Substitutions in a minibinder against a Bacteroidales DUF4843 domain-containing protein

Target sequence: MMMKKNLYLLFWGLVILASCSQDDLLTYKNDPAIYFASKDVNYSFFYAESTLLKADVFVTVHAMGNPSSSDRSFSLIQSNVSDADAAVSGIHFLPLTSQEMQKRMVMPAGQSEVEVPITLLKDPSLDLKIVKLTLKVATNENFKVGVSECDSTNITFSSQAIKPTNWKDWYYAFGDSWGSVKMKFIIDNTGITNFDKIPSDALYYFLFLNTKLQQKLFEYNNAHPEAPLAEADGTLINFDNPYINPS

Starting minibinder: MSEKEKELKEMLEPLFEKMSEKNGEEEGISVEEFEETFEKIKKFAKENNLTKEAKKIFLELYKEMMEEMKQ

Here is the predicted structure of the unmutated complex.
Amino acid sequence: MMMKKNLYLLFWGLVILASCSQDDLLTYKNDPAIYFASKDVNYSFFYAESTLLKADVFVTVHAMGNPSSSDRSFSLIQSNVSDADAAVSGIHFLPLTSQEMQKRMVMPAGQSEVEVPITLLKDPSLDLKIVKLTLKVATNENFKVGVSECDSTNITFSSQAIKPTNWKDWYYAFGDSWGSVKMKFIIDNTGITNFDKIPSDALYYFLFLNTKLQQKLFEYNNAHPEAPLAEADGTLINFDNPYINPS
Amino acid sequence: MSEKEKELKEMLEPLFEKMSEKNGEEEGISVEEFEETFEKIKKFAKENNLTKEAKKIFLELYKEMMEEMKQ
Repeated sequence: MMMKKNLYLLFWGLVILASCSQDDLLTYKNDPAIYFASKDVNYSFFYAESTLLKADVFVTVHAMGNPSSSDRSFSLIQSNVSDADAAVSGIHFLPLTSQEMQKRMVMPAGQSEVEVPITLLKDPSLDLKIVKLTLKVATNENFKVGVSECDSTNITFSSQAIKPTNWKDWYYAFGDSWGSVKMKFIIDNTGITNFDKIPSDALYYFLFLNTKLQQKLFEYNNAHPEAPLAEADGTLINFDNPYINPS
Repeated sequence: MSEKEKELKEMLEPLFEKMSEKNGEEEGISVEEFEETFEKIKKFAKENNLTKEAKKIFLELYKEMMEEMKQ
């Protein structure tokens, strides 16, 4: 006689394993369901190449229950259509009802999760506002709505520059001021697009970047003496830091 | 300046020359090249108890380069 098997529950967290017991993977008598377990997505076309007209962001859809031996379609809809910040189908994103998007809404045979590419469209309105697409699971012939706390996810996007929350950490490289023209100049001349990634003992790295940006700014301003590089409000761009600017 | 401090400066000066290269070239020194070269310089400075001097010399060369740029 073997030991009595333990019944256990999994927290929703990292691994959502349906409850399991000795009734061997017992939980599948319920209707299959899908849910989101990924974090909300934030995207900006500002950091992409200027010629880019669309971009894919990814959401992960999970299935509860046993994997199937066949492909199973699922349904995602926009639930925030009436919101003031709602992304507009066909303008800001490829319609979820389109043939291309419907082909992506398939749980493959033998799988319990799939990454779904959501195609965002670069519309000029995104220069002026931030929009949101709230994706929600809808019931279809294959799947029910899973856990109500996990039945939706948000994609927030624009073409606006977003000030890095750690901008102060870059002070020796970029100076104190931030603006969208300055940010674009940094990206174009350094290739940096991830500002959370700072090497340890970074002073010398920062001064290296500062050197490059000062040289590029000097070249630009010499080529445009009547129109030095400035923010839209006329504030001149600078990369002054404690070693250059007396304070 | 000690003999080791002079050697340290002679390691740093070529790095600054590479940092200031431009004019039709795609880029000067890459991030990887900078990090690789500078790790050797930091190791030398640490082994010779010159970490403070390395910072001082680096900042002096940096300020000189910035002043030349203003001309």

All structures here were predicted, and the effect of each substitution was inferred from how the modelled interface scored, with nothing measured.

Mutant 1. K42E reversed a charge in helix 2 of the binder, where the lysine formed a salt bridge with D201 in a target loop. The mutant scored below its parent, the starting design, which was kept. The glutamate sat close to D201, so an attraction had given way to a pair of like charges, the likely cost in this setting.

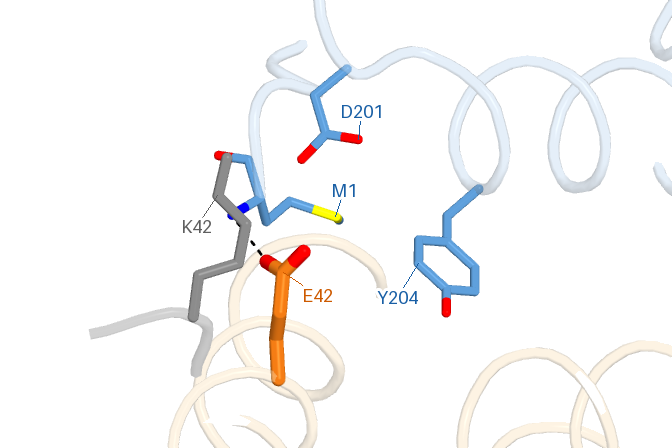
K42E with target residues D201 and Y204, showing the old side chain in gray, the new one in orange and the target's residues in blue. Throughout, dashed lines are the polar contacts of just the one model drawn; the text counts only contacts that most of the models share.

Mutant 2. E35L replaced an acidic residue in helix 2 that only grazed the target's P199. It scored about level with the parent and was not carried forward. The leucine made similarly faint contact with the target's Y205. A hydrophobic side chain helps mainly when it is buried, and this position was probably too peripheral for that.

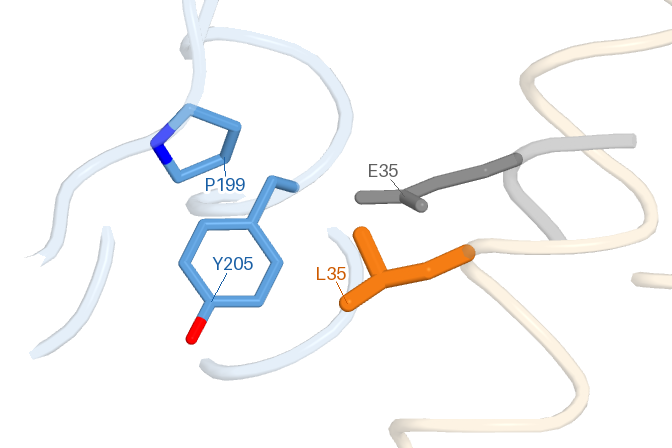
E35L with target residues P199 and Y205.

Mutant 3. F34Y added a hydroxyl to a helix 2 ring that lay against Y204 and F208 on a target helix. The result scored below the parent and was dropped. The prediction could not place this mutant reliably, so its contacts offered no explanation. One possibility is that the aromatic patch had no room or partner for a polar group, which is costly to bury without a hydrogen bond.

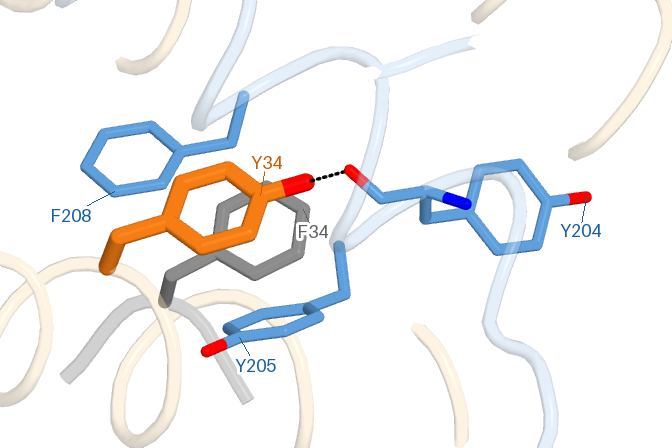
F34Y with target residues Y204, Y205 and F208.

Mutant 4. K42R exchanged the lysine that paired with the target's D201 for another positively charged residue. This mutant scored below the parent, which stayed in place. Its position on the target was uncertain. Preserving the charge was evidently not enough, perhaps because arginine's broad, flat end group fitted less easily than lysine's small amine.

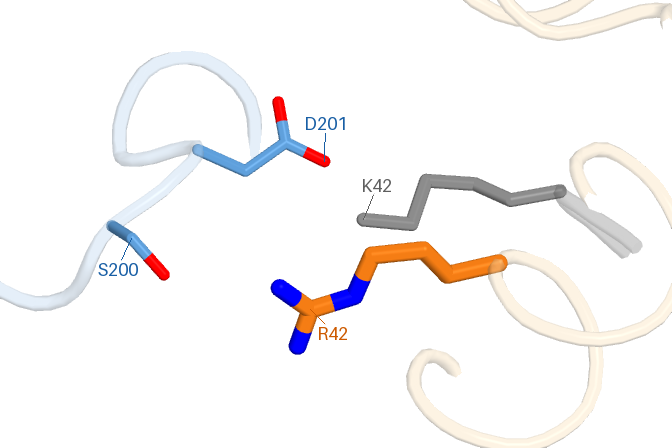
K42R with target residues S200 and D201.

Mutant 5. K42H put a shorter, mostly neutral side chain in place of the same salt-bridging lysine. The score was essentially unchanged, and the lysine was retained. The histidine rested against the target's D201 and formed a hydrogen bond with it. That apparently made up for the salt bridge, suggesting that a full positive charge was not required here.

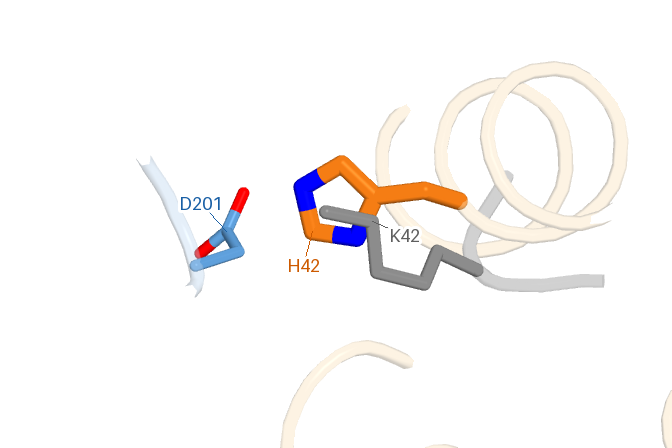
K42H with target residue D201.

Mutant 6. L59F enlarged a helix 3 residue that packed against Y243 in a target loop. It scored far below the parent and was discarded. No dependable binding arrangement emerged. Phenylalanine is hydrophobic like leucine but larger and more rigid, so the ring may have been too much for the space beside the target.

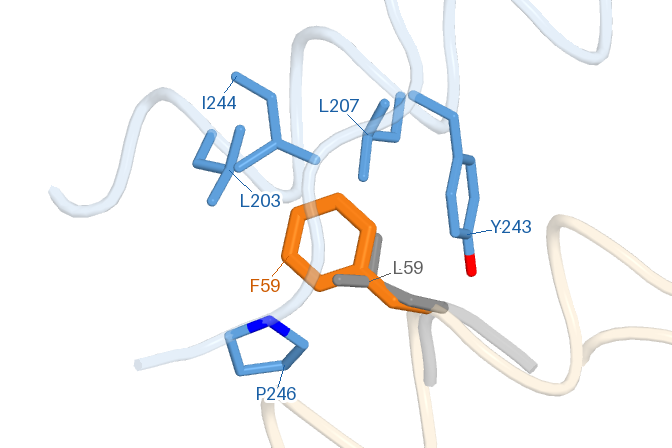
L59F with target residues L203, L207, Y243, I244 and P246.

Mutant 7. K22Y changed a binder loop residue that lightly brushed the target's Q215 and E219. Mutant and parent scored about the same, so the parent stood. The tyrosine packed against E219, and the binder's E27 gained a salt bridge with the target's K212. These additions brought no predicted benefit, possibly because contacts at an exposed edge compete with water.

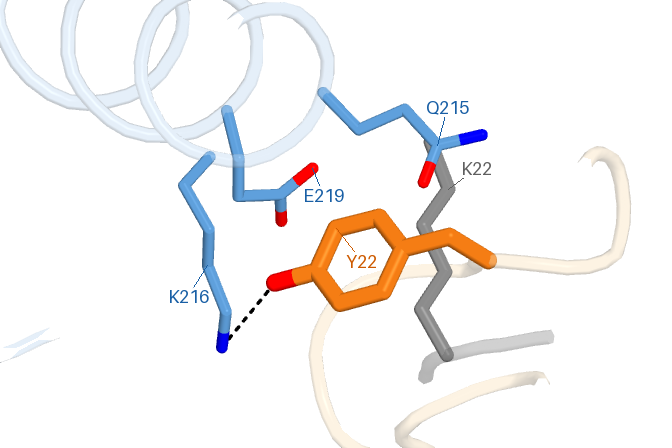
K22Y with target residues Q215, K216 and E219.

Mutant 8. K63I replaced a helix 3 lysine that leaned on the target's Y243. It scored on a par with the parent and was not adopted. The shorter isoleucine scarcely reached Y243, while elsewhere the binder's I29 formed a backbone hydrogen bond with the target's K212. Either the contact at position 63 mattered little or the two changes offset each other.

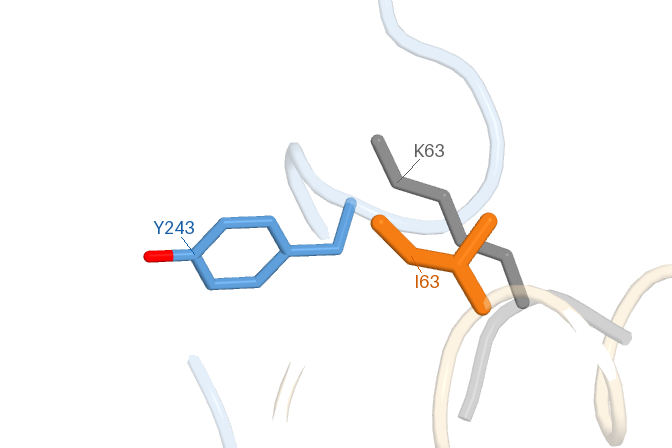
K63I with target residue Y243.

Mutant 9. M66I altered a helix 3 residue that touched T211 and Q214 on the target helix and I244 in the target loop. This mutant scored far above the parent and became the new parent. The isoleucine kept Q214 and I244 but no longer packed against T211, so added contacts did not explain the gain. A compact, branched side chain may have fitted better between helix and loop, and it has less flexibility to lose on binding than methionine.

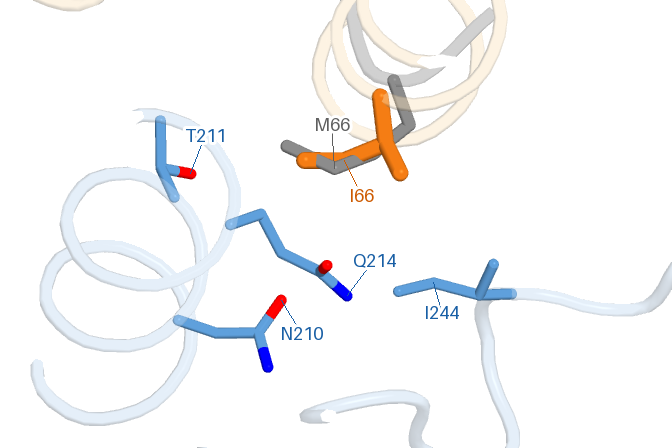
M66I with target residues N210, T211, Q214 and I244.

Mutant 10. Y62F, made in the M66I parent, removed the hydroxyl from a helix 3 tyrosine. That residue packed against the target's L207, Y243 and I244 and formed hydrogen bonds with N210 and N241. The score fell far below the parent's, and the tyrosine stayed. The modelled complex was too uncertain to interpret. Because only the hydroxyl had gone, its hydrogen bonding probably anchored the binder where the target's helix and loop met.

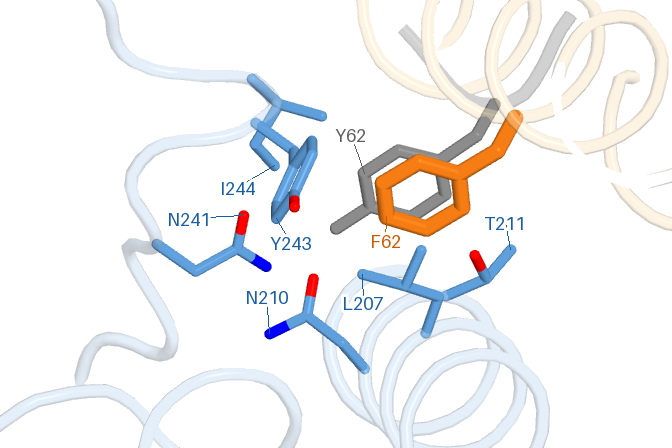
Y62F with target residues L207, N210, T211, N241, Y243 and I244.

Mutant 11. F58V shrank a helix 3 residue whose ring covered the target's Y204 and L207. It scored far below the parent and went no further. The prediction did not settle on a convincing placement. Valine probably could not span the same distance, leaving a gap in the hydrophobic center of the interface, and it is also a weaker helix former.

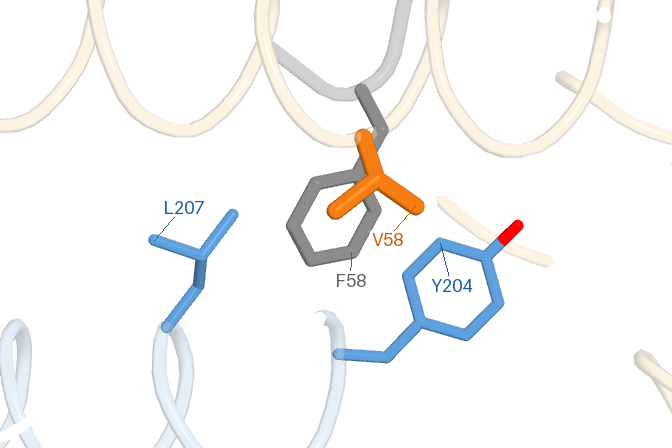
F58V with target residues Y204 and L207.

Mutant 12. L59I swapped the leucine lying against the target's Y243 for its isomer. The mutant roughly matched the parent's score, and leucine was kept. Isoleucine maintained the contact with Y243, and the binder's K42 gained packing against the target's D201. The site seemed to accept different branching as long as size and hydrophobicity were preserved.

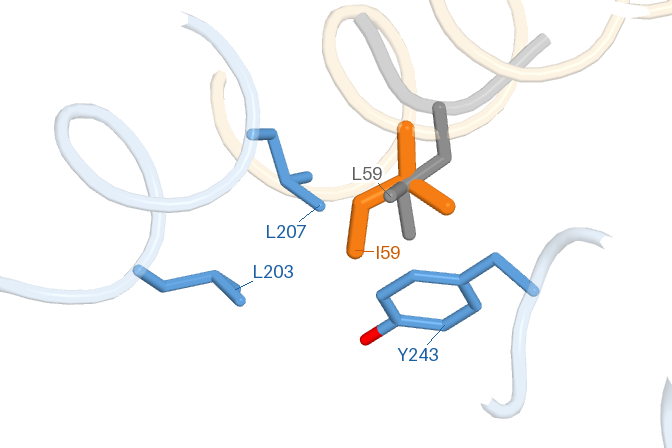
L59I with target residues L203, L207 and Y243.

Mutant 13. L59T placed a smaller, polar residue at that same contact with the target's Y243. It scored far below the parent and was set aside. The threonine packed against the target's I244 instead of Y243. Elsewhere, the binder's I29 gained a backbone hydrogen bond to the target's K212, and the binder's Y62 packed against the target's N210, but these did not compensate. Since isoleucine branches at the same carbon and was tolerated, the likely causes were lost hydrophobic bulk and the added hydroxyl.

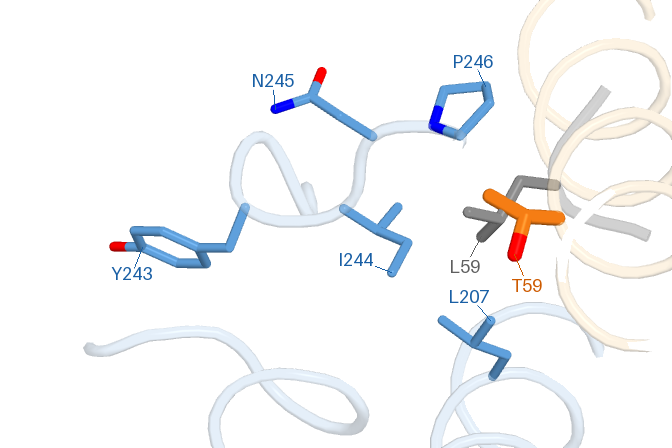
L59T with target residues L207, Y243, I244, N245 and P246.

Mutant 14. L59G removed the side chain that met the target's Y243 altogether. This mutant scored far below the parent, which was retained. It could not be positioned on the target with any certainty. Glycine offers no side-chain packing and tends to loosen helices, and either could have contributed. Taken together, the substitutions at position 59 pointed to a need for an aliphatic residue of about leucine's size.

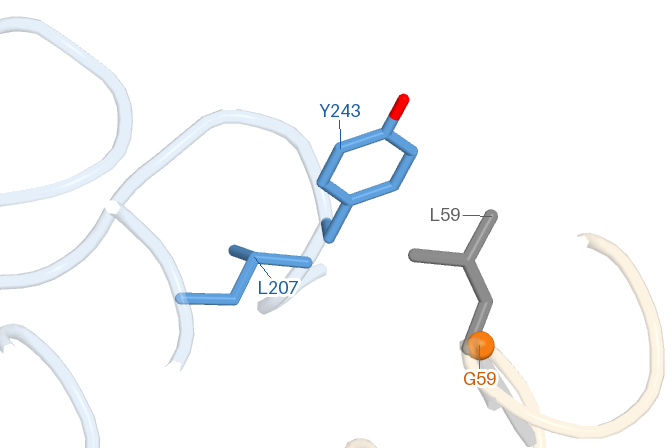
L59G laid onto the parent's pose, with target residues L207 and Y243.

Mutant 15. F38M replaced a helix 2 ring that packed against the target's Y204 with a flexible hydrophobic chain. It scored above the parent and took its place, so the parent now carried both M66I and F38M. The methionine kept the contact with Y204, which the binder's K42 now also touched. The binder's Y62 and I66 both gained packing against the target's T211. A more pliable side chain may have let the helices settle more closely onto the target.

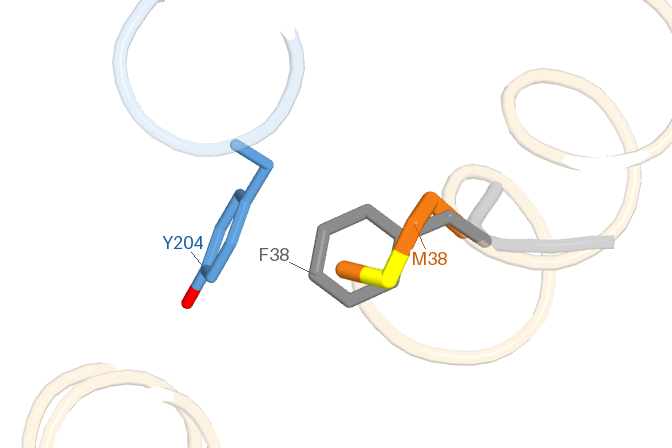
F38M with target residue Y204.

Mutant 16. K42E was made again in this parent, where the lysine paired with the target's D201 and also lay against Y204. The two designs scored about level, and the lysine remained. The glutamate lost the salt bridge but kept the Y204 contact, while the binder's Y62 lost its packing against the target's T211. The contrast with mutant 1 suggested that the charge mattered less once M66I and F38M were present, perhaps because the side chain now had Y204 to rest on.

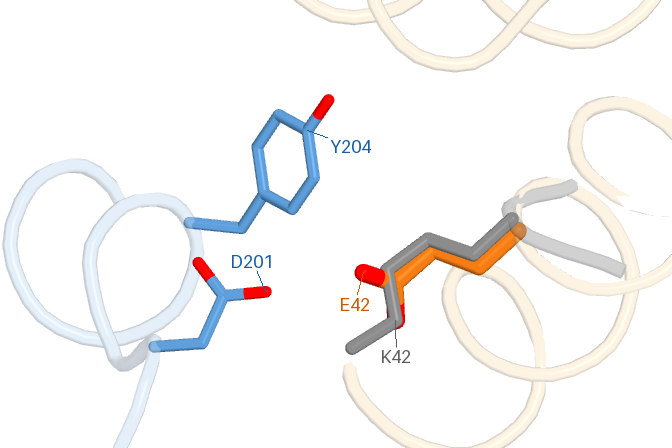
K42E with target residues D201 and Y204.

Mutant 17. K55Y changed a helix 3 lysine that packed against the target's L203 and had a backbone hydrogen bond with Y204. Its score was comparable to the parent's, and it was not carried forward. The tyrosine kept both interactions, and it added packing against Y204 and a hydrogen bond to the target's D201. However, the binder's Y62 and I66 lost their packing against the target's T211, so gains at one end of the interface may have been offset at the other.

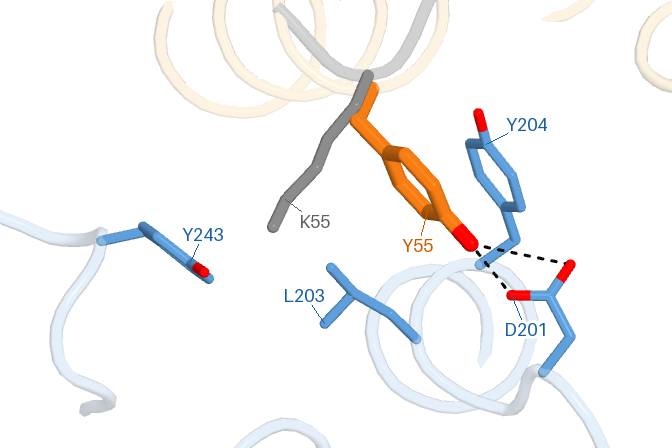
K55Y with target residues D201, L203, Y204 and Y243.

The best design was mutant 15, which carried F38M and M66I. It scored far above the starting design, and its interface was predicted with confidence.

Final minibinder: MSEKEKELKEMLEPLFEKMSEKNGEEEGISVEEFEETMEKIKKFAKENNLTKEAKKIFLELYKEMIEEMKQ

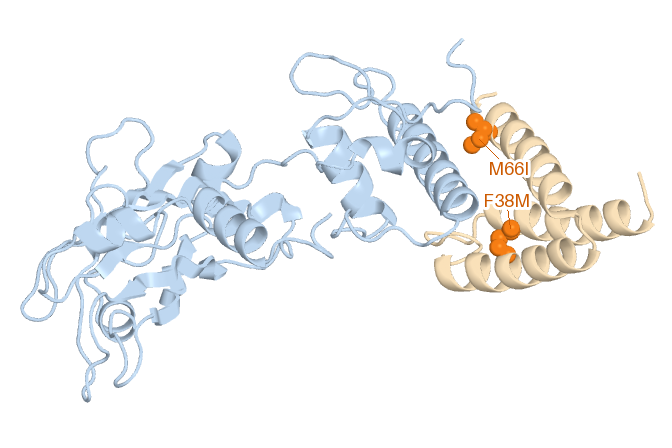
The final complex, with the target in pale blue, the binder in pale orange and the side chains that differ from the start as orange spheres.

Overall, the predictions favored a closely fitted, mostly hydrophobic surface against the target helix bearing Y204, L207, F208 and T211 and the neighboring loop bearing Y243 and I244. On the binder, they favored phenylalanine at 34 and 58 and methionine at 38, all against the target's Y204. Position 59 called for leucine or isoleucine against the target's Y243, and position 66 for a compact isoleucine between the target's Q214 and I244. Position 62 needed tyrosine, probably for its hydrogen bonds to the target's N210 and N241. The binder's M19, I29, V31, M65 and M69 completed the modelled packing but were not varied.

The edges were more forgiving. Single substitutions at binder positions 22, 35, 55 and 63 made little difference, even when they added contacts. Beside the target's D201, the predictions favored lysine or histidine at 42 over arginine, and glutamate was tolerated only in the improved design. The changes to avoid, by these predictions, were removing the hydroxyl at 62, adding one at 34, shrinking 58, and putting an aromatic, polar or very small residue at 59.